# Fitting a nanobody to the helical face of ParE

How can a few antibody loops cover exposed hydrophobic side chains without burying the charges between them unpaired? That was the problem posed by the plasmid stabilization protein ParE from Bacteroidales, where aromatic and aliphatic groups mingled with carboxylates on helices beside a short strand. The structures and binding outcomes here were all predictions, with no experimental measurements behind them.

Target: MKIKFLIAAEEHLEDIYNSIAGTNEHAAVRLYNDFLDEIDRLRDFPLMAAVEPVLINEPQIFRGLIVKHNYKVIYYIKGDTVYIAAIWDCRQDPKTNRKKIK

Starting nanobody: QVQLQESGGGLVQPGGSLRLSCAASGRTFGLRIFSWFRQAPGKEREFVATADFARGSTFYADSVQGRFTVSRDNAKNTVYLQMNSLKPEDTAVYYCAIKRNEYFPDNGEYWGQGTQVTVSS

Computed backbone of the complex, before any changes:
């Protein structure tokens, strides 16, 4: 499978990175690498994450890959490509997280 | 924009060593592949070495295998080229180049201005 970030998902991950890098760049770099290590697994196992119940009524079938306990990578599959659509912080209100899907 | 600053070039005798640095600054999020290229006078630019940030792997051109080592400092967005057992044919301007991760929509390539390495008696 190919992997592609939608622009919004890249911005979500960059915002998380920058929020940490201001005080601890080593930790920000490690978290970034942890995200990409888990996302890389979707190349071989695109169905590994469960369908996201919060998005059941959306036109796409969204799946949520949990990363580092507190984050969820929201993705869907189209053709030979896994599209990374958003990064949710699971500690935030579900309505706020839903707004990150476009 | 990403800005690249190479350093560490100079004049060295055959058999000597130099360590080149490539420091990235600006928007450094998502940088993945740091590569070294070189260009001797009158020749085309040639690949020397690469470091893949995400996978922790390195690759070398046959002409430098076993003599050159790429390393990186992810915390500083800095890549190093350790050049040992230098030969006159290693004389060139050395360039670093950086690619963003191919998963991102903006996965452009950035180049430094180069640093001169001269190996002569």
């Amino acid at each position: 499978m190919k992997i592609k970030f939608l622009i919004a998902a890249e911005e979500h991950l960059e915002d998380i990175y920058n929020s940490i890098a201001g005080t601890n760049e080593h930790a920000a770099v490690r978290l970034y690498n942890d995200f990409l290590d888990e996302i890389d697994r979707l190349r071989d196992f695109p169905l590994m994450a469960a369908v996201e119940p919060v998005l059941i009524n959306e036109p796409q079938i969204f799946r949520g890959l949990i990363v580092k306990h507190n984050y969820k990578v929201i993705y869907y599959i189209k053709g030979d490509t896994v599209y990374i659509a958003a990064i949710w912080d699971c500690r935030q209100d579900p309505k706020t997280n839903r707004k990150k899907i476009k | 924009q990403v800005q690249l600053q190479e350093s560490g070039g100079g004049l060295v005798q055959p058999g000597g060593s130099l360590r080149l640095s490539c420091a990235a600054s600006g928007r450094t999020f998502g940088l993945r592949i740091f590569s070294w290229f070189r260009q001797a006078p009158g020749k085309e630019r040639e690949f020397v070495a690469t470091a893949d940030f995400a996978r922790g792997s390195t690759f070398y051109a046959d002409s430098v295998q076993g003599r050159f080592t790429v390393s990186r400092d992810n915390a500083k967005n800095t890549v190093y080229l350790q050049m040992n057992s230098l030969k006159p044919e290693d004389t060139a301007v050395y360039y670093c180049a950086i690619k963003r991760n191919e998963y991102f929509p903006d996965n452009g390539e950035y180049w430094g201005q180069g640093t001169q390495v001269t190996v002569s008696s």

Numbering ran sequentially along each chain, without an antibody scheme. Every swap was in the nanobody, and each mutant was made from and compared with the parent, the best design up to that point.

## CDR1 and its surroundings

Gly30Val replaced a CDR1 glycine that only grazed the target's Tyr32. The swap was predicted to be harmful, and the starting design remained the parent. No reliable pose emerged; perhaps this loop arrangement had no room for a branched side chain.

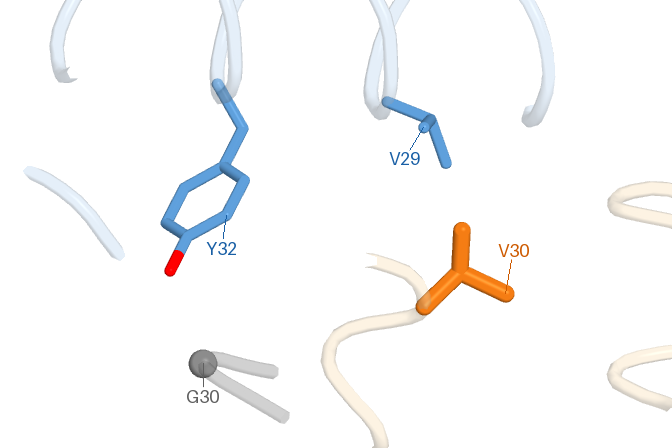
Gly30Val overlaid on the parent's pose near target Val29 and Tyr32, with the old side chain gray, the new one orange and target residues blue. Only one of the repeated predictions is pictured each time, with dashes for its possible hydrogen bonds; the discussion ignores those that don't recur across predictions.

Thr28Asn + Arg32Tyr + Asp52Asn + Lys99Arg changed four residues with no steady hold on ParE. This mutant was predicted to bind better and became the parent. The nanobody shifted: Asn28 met the target's Tyr17, Leu31 settled against target Tyr17 and Tyr32, and the Ala54 backbone hydrogen-bonded to target Asn33. In exchange, Arg27 lost its salt bridge to target Glu10, and Phe29 left target Leu13 and Glu14. The new seating probably explained the gain, though no single swap could be credited.

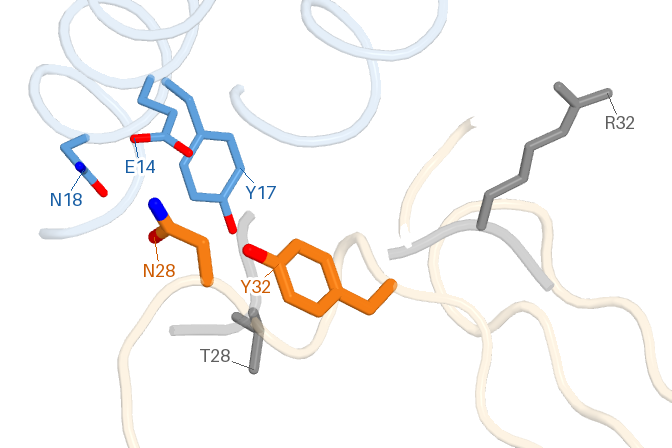
Thr28Asn + Arg32Tyr, with target Glu14, Tyr17 and Asn18.

## The strand edge and the aromatic patch

Tyr103Lys + Pro105Leu altered CDR3. Tyr103 had lain against ParE's Ile3, Phe5, Ile39 and Asp40, hydrogen-bonding to Asp40 and pairing backbones with Phe5, while Pro105 had touched ParE's Phe5, Ile7 and Glu10. The mutant was much less likely to bind, by the model. It could not be placed with confidence, plausibly because the loop had lost both a broad ring and proline's rigidity.

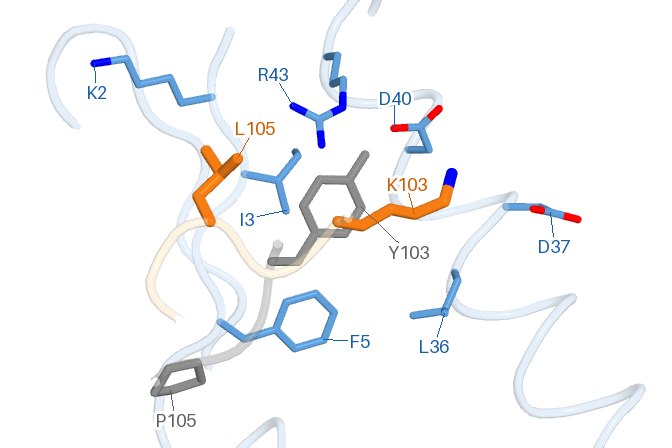
Tyr103Lys + Pro105Leu, with target Ile3, Phe5 and Asp40.

Leu31Gln put an amide in place of the leucine resting on the target's Tyr17 and Tyr32. On its own, this was predicted to be severely damaging. No dependable pose remained, suggesting that the two rings needed a nonpolar partner.

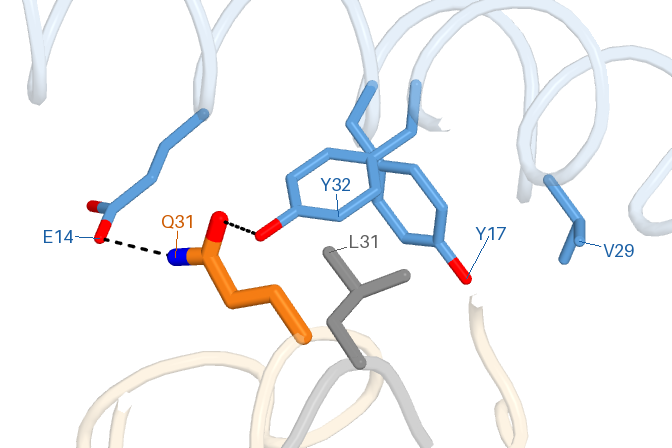
Leu31Gln, with target Tyr17, Val29 and Tyr32.

Asn28Tyr + Tyr103Arg + Phe104Leu + Pro105Leu changed the contact with target Tyr17 and three consecutive CDR3 residues. Among these, Phe104 had covered target Phe5, Glu10, Leu13 and Tyr32. Predicted binding was far worse, and the pose was uncertain. Removing two aromatic rings from CDR3 was a likely cause, but the four effects could not be separated.

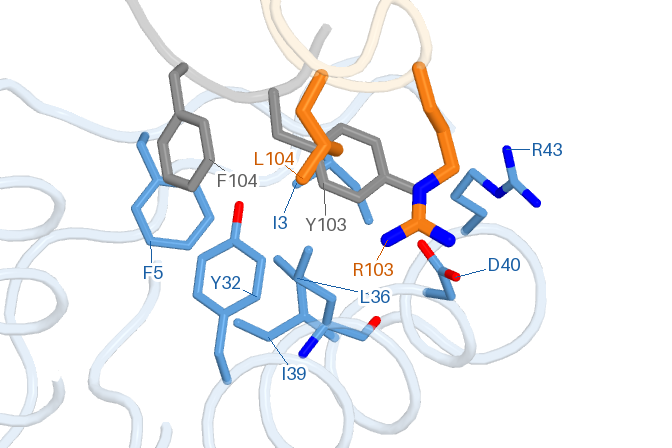
Tyr103Arg + Phe104Leu overlaid on the parent's pose, with target Phe5, Tyr32 and Asp40.

Leu31Lys brought a positive charge to the position touching target Tyr17 and Tyr32. It was predicted to be very harmful, and no convincing complex formed. Lysine can sit well against aromatic rings, but here it apparently could not replace compact hydrocarbon packing.

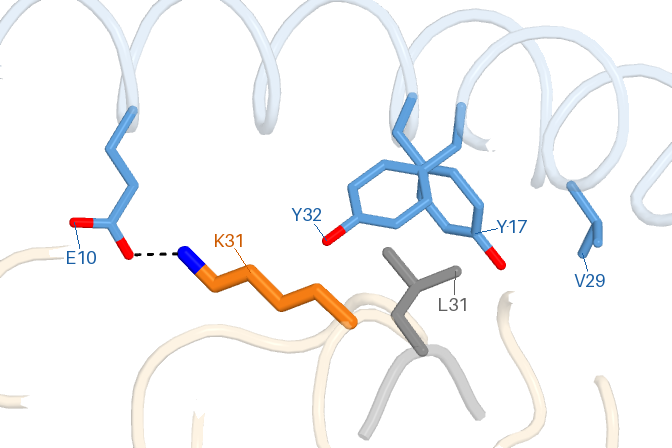
Leu31Lys, with target Glu10, Tyr17 and Tyr32.

Asn28Lys + Leu31Trp + Asn101Thr + Tyr103Asn changed both CDR1 contacts with target Tyr17, the tyrosine at the strand, and an asparagine that brushed target Tyr32 and Leu36. By the model, this mutant was far less likely to bind. Its placement was unresolved. Tryptophan may have been too bulky, or asparagine too small to stand in for tyrosine.

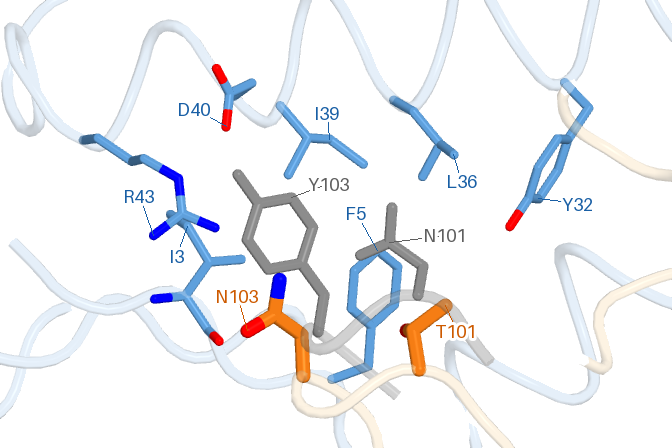
Tyr103Asn + Asn101Thr, with target Phe5, Leu36 and Asp40.

Arg55Leu + Tyr103Asp replaced the strand-side tyrosine and a CDR2 arginine that had leaned on target Asn33 and formed a salt bridge with target Asp37. The pair was predicted to be highly damaging and gave no trustworthy pose. Removing a positive charge while adding a negative one near target Asp40 probably suited this acidic helix poorly.

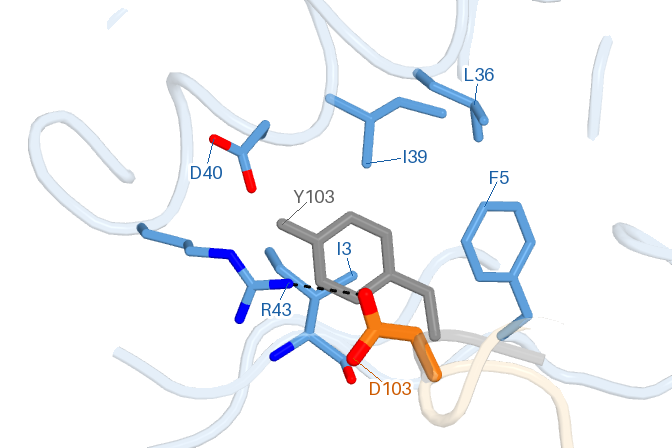
Tyr103Asp, with target Phe5, Ile39 and Asp40.

Tyr103Arg alone changed the residue spanning the target's Ile3, Phe5, Ile39 and Asp40. The mutant was predicted to bind much worse, with no well-defined pose. Arginine could in principle have paired with Asp40, so the result suggested that fitting the hydrophobic pocket mattered more than complementing its charge.

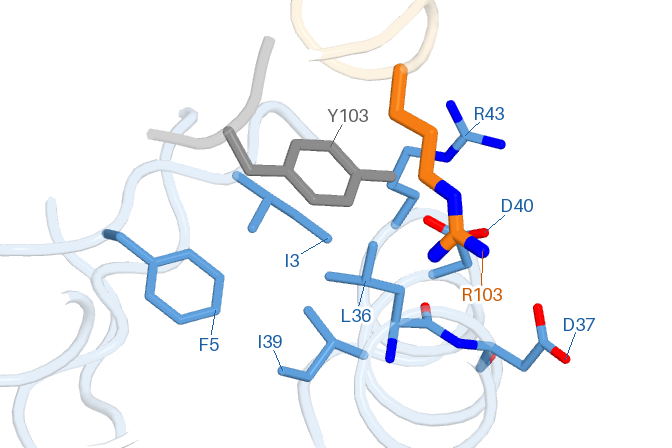
Tyr103Arg overlaid on the parent's pose, with target Ile3, Phe5, Ile39 and Asp40.

## The glutamate-bearing helix and its neighbors

Asn28Ser + Arg100Gln shortened the residue on target Tyr17 and neutralized the arginine that bridged target Glu10 and Glu14. This mutant was less likely to bind, by the model. Ser28 hydrogen-bonded to target Asn18 and Asn74 to target Glu25, but Gln100 hardly reached Glu10, and Phe104 slipped off target Tyr32. The new hydrogen bonds seemingly did not repay the lost salt bridges and packing.

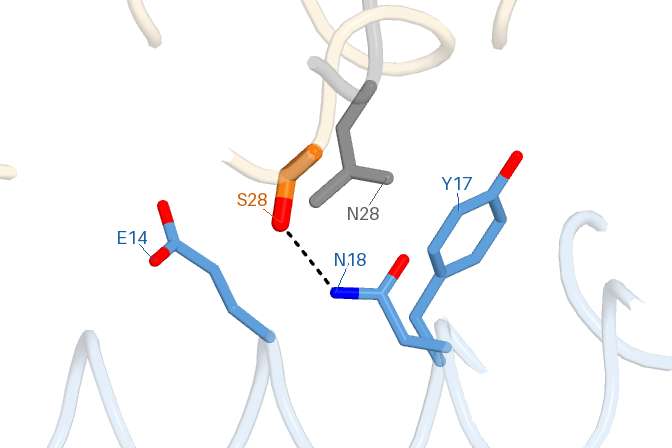
Asn28Ser, with target Glu14, Tyr17 and Asn18.

Leu31Gly + Arg100Lys + Tyr103Phe + Pro105Ser touched the nanobody's contacts with the two target tyrosines, the glutamate pair and the strand. The combination was predicted to be strongly harmful, and no reliable arrangement was found. Deleting the leucine side chain was one suspect, given that position's sensitivity.

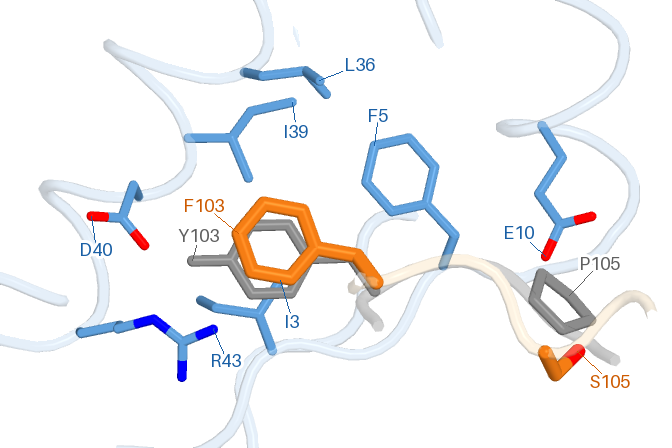
Tyr103Phe + Pro105Ser, with target Phe5, Glu10 and Asp40.

Asn28Arg + Leu31Ile changed the two residues sharing target Tyr17. The mutant was predicted to bind worse. Ile31 still met both target tyrosines and added Glu14, while Arg28 lay against target Asn18 instead of Tyr17. Arg27 regained target Glu10, and Ala54 reached target Tyr32. An aliphatic residue at 31 thus seemed compatible with the pose, but the contacts did not explain the decline.

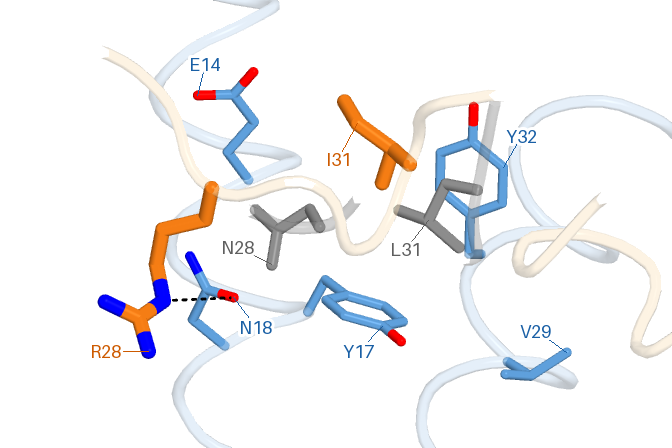
Leu31Ile + Asn28Arg, with target Tyr17, Asn18 and Tyr32.

Tyr103Phe + Pro105Ser removed the hydroxyl facing target Asp40 and the proline resting on target Phe5, Ile7 and Glu10. Together they were predicted to be harmful. Phe103 kept the packing and backbone pairing and added target Arg43, but lost the Asp40 hydrogen bond. Ser105 traded its packing for hydrogen bonds to Glu10, and Asn28 gained one to target Asn18. The ring probably preserved the pose, with the missing hydroxyl, proline or both accounting for the cost.

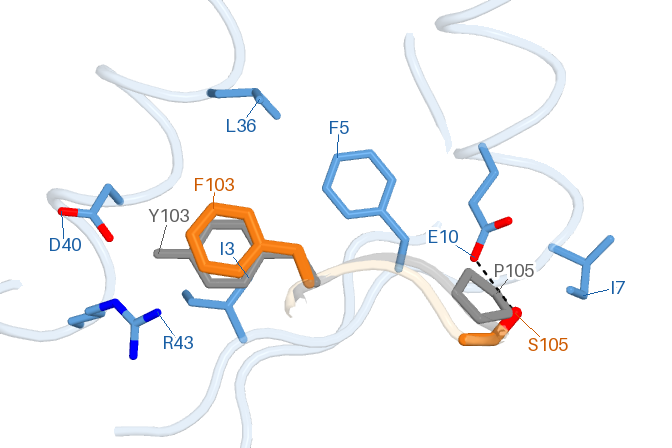
Tyr103Phe + Pro105Ser, with target Phe5, Ile7, Glu10 and Asp40.

## Around the rim of the interface

Gly30Val returned on the four-swap parent, where the glycine had no steady target contact. Here it was predicted to be advantageous, and it was carried forward. Val30 nestled against the target's Val29, and Asn28 added a hydrogen bond to target Asn18. The earlier shift in pose had presumably put a hydrophobic partner within reach, reversing the effect of the same swap.

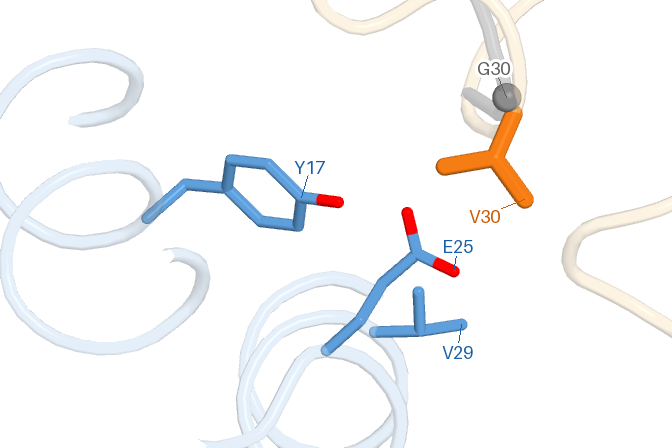
Gly30Val, with target Tyr17, Glu25 and Val29.

Asp106Asn neutralized a CDR3 residue with no lasting contact to ParE. It was predicted to be harmless but no improvement, so the parent stayed. Asn106 also made no steady contact, which probably explained why the charge mattered so little.

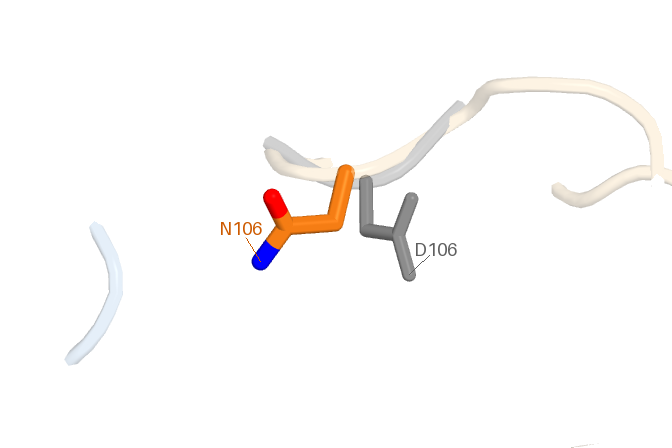
Asp106Asn, with no target residue near enough to be drawn.

Arg27Lys + Leu31Gly + Arg55Gly + Tyr103Ser replaced an arginine skimming target Glu14 and Asn18, along with the residues holding the target's tyrosines, Asp37 and strand pocket. This mutant was predicted to bind far worse. The pose moved, Val30 left target Val29 for the two tyrosines, and Asn28 lost its contacts. Ser103 kept the backbone pairing and some strand packing. It also hydrogen-bonded to target Ile3 and Arg43, as did the Glu102 backbone to target Lys4. These bonds apparently could not offset the loss of three substantial side chains.

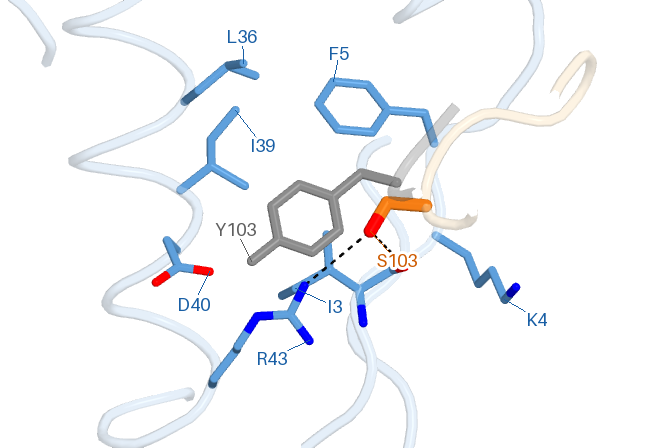
Tyr103Ser, with target Ile3, Lys4, Phe5 and Arg43.

Asn101His + Glu109Tyr changed one residue that only brushed target Leu36 and another with no steady contact. The mutant was more likely to bind, by the model, and became the parent. His101 now lay against Leu36, while Tyr109 stayed clear of the target. The imidazole's broader surface offered a plausible reason, although an indirect effect at 109 could not be excluded.

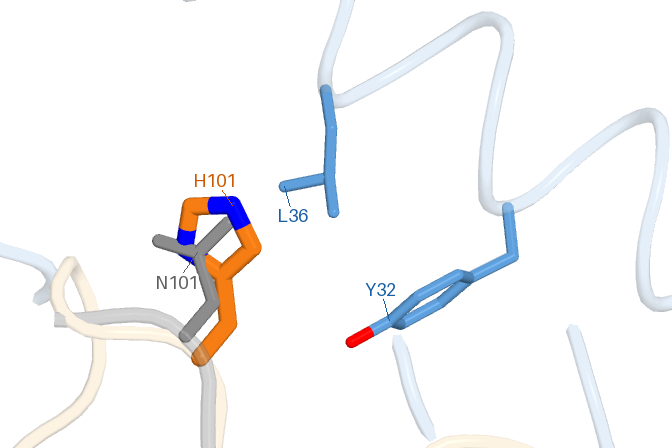
Asn101His, with target Tyr32 and Leu36.

## What the ParE surface asks of a binder

That last mutant was the best overall, carrying Thr28Asn + Gly30Val + Arg32Tyr + Asp52Asn + Lys99Arg + Asn101His + Glu109Tyr. It was predicted to bind far better than the starting nanobody, with a confidently modelled interface.

Final nanobody: QVQLQESGGGLVQPGGSLRLSCAASGRNFVLYIFSWFRQAPGKEREFVATANFARGSTFYADSVQGRFTVSRDNAKNTVYLQMNSLKPEDTAVYYCAIRRHEYFPDNGYYWGQGTQVTVSS

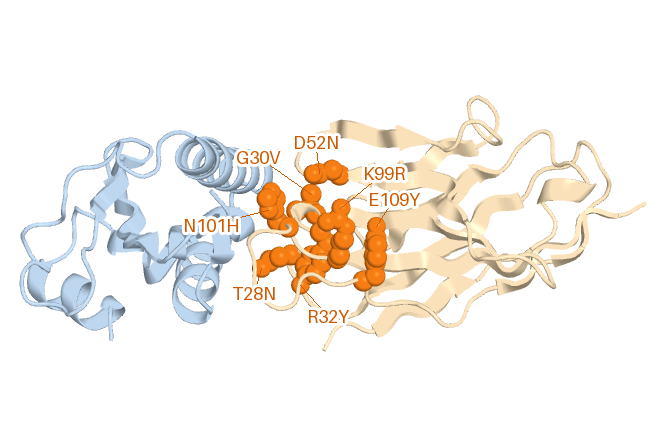
The whole final complex, with the target pale blue, the nanobody pale orange and side chains that differ from the start as orange spheres.

The predictions favored two hydrophobic anchors. One was Tyr103, with its ring among target Ile3, Phe5 and Ile39, its hydroxyl at Asp40 and its backbone paired with the strand, supported by Phe104 and Pro105. The other was an aliphatic residue at 31, leucine in the best design, against target Tyr17 and Tyr32.

Around these, the preferred designs kept Arg100 at target Glu10 and Glu14 and Arg55 at target Asp37, though neither arginine was changed alone. Asn28 at target Tyr17 and Asn18, His101 at target Leu36 and Val30 at target Val29 completed the rim, with the valine favored only in the shifted pose.

The predictions argued against polar or charged residues at 31, nonaromatic residues at 103, and giving up packing or salt bridges for a few extra hydrogen bonds.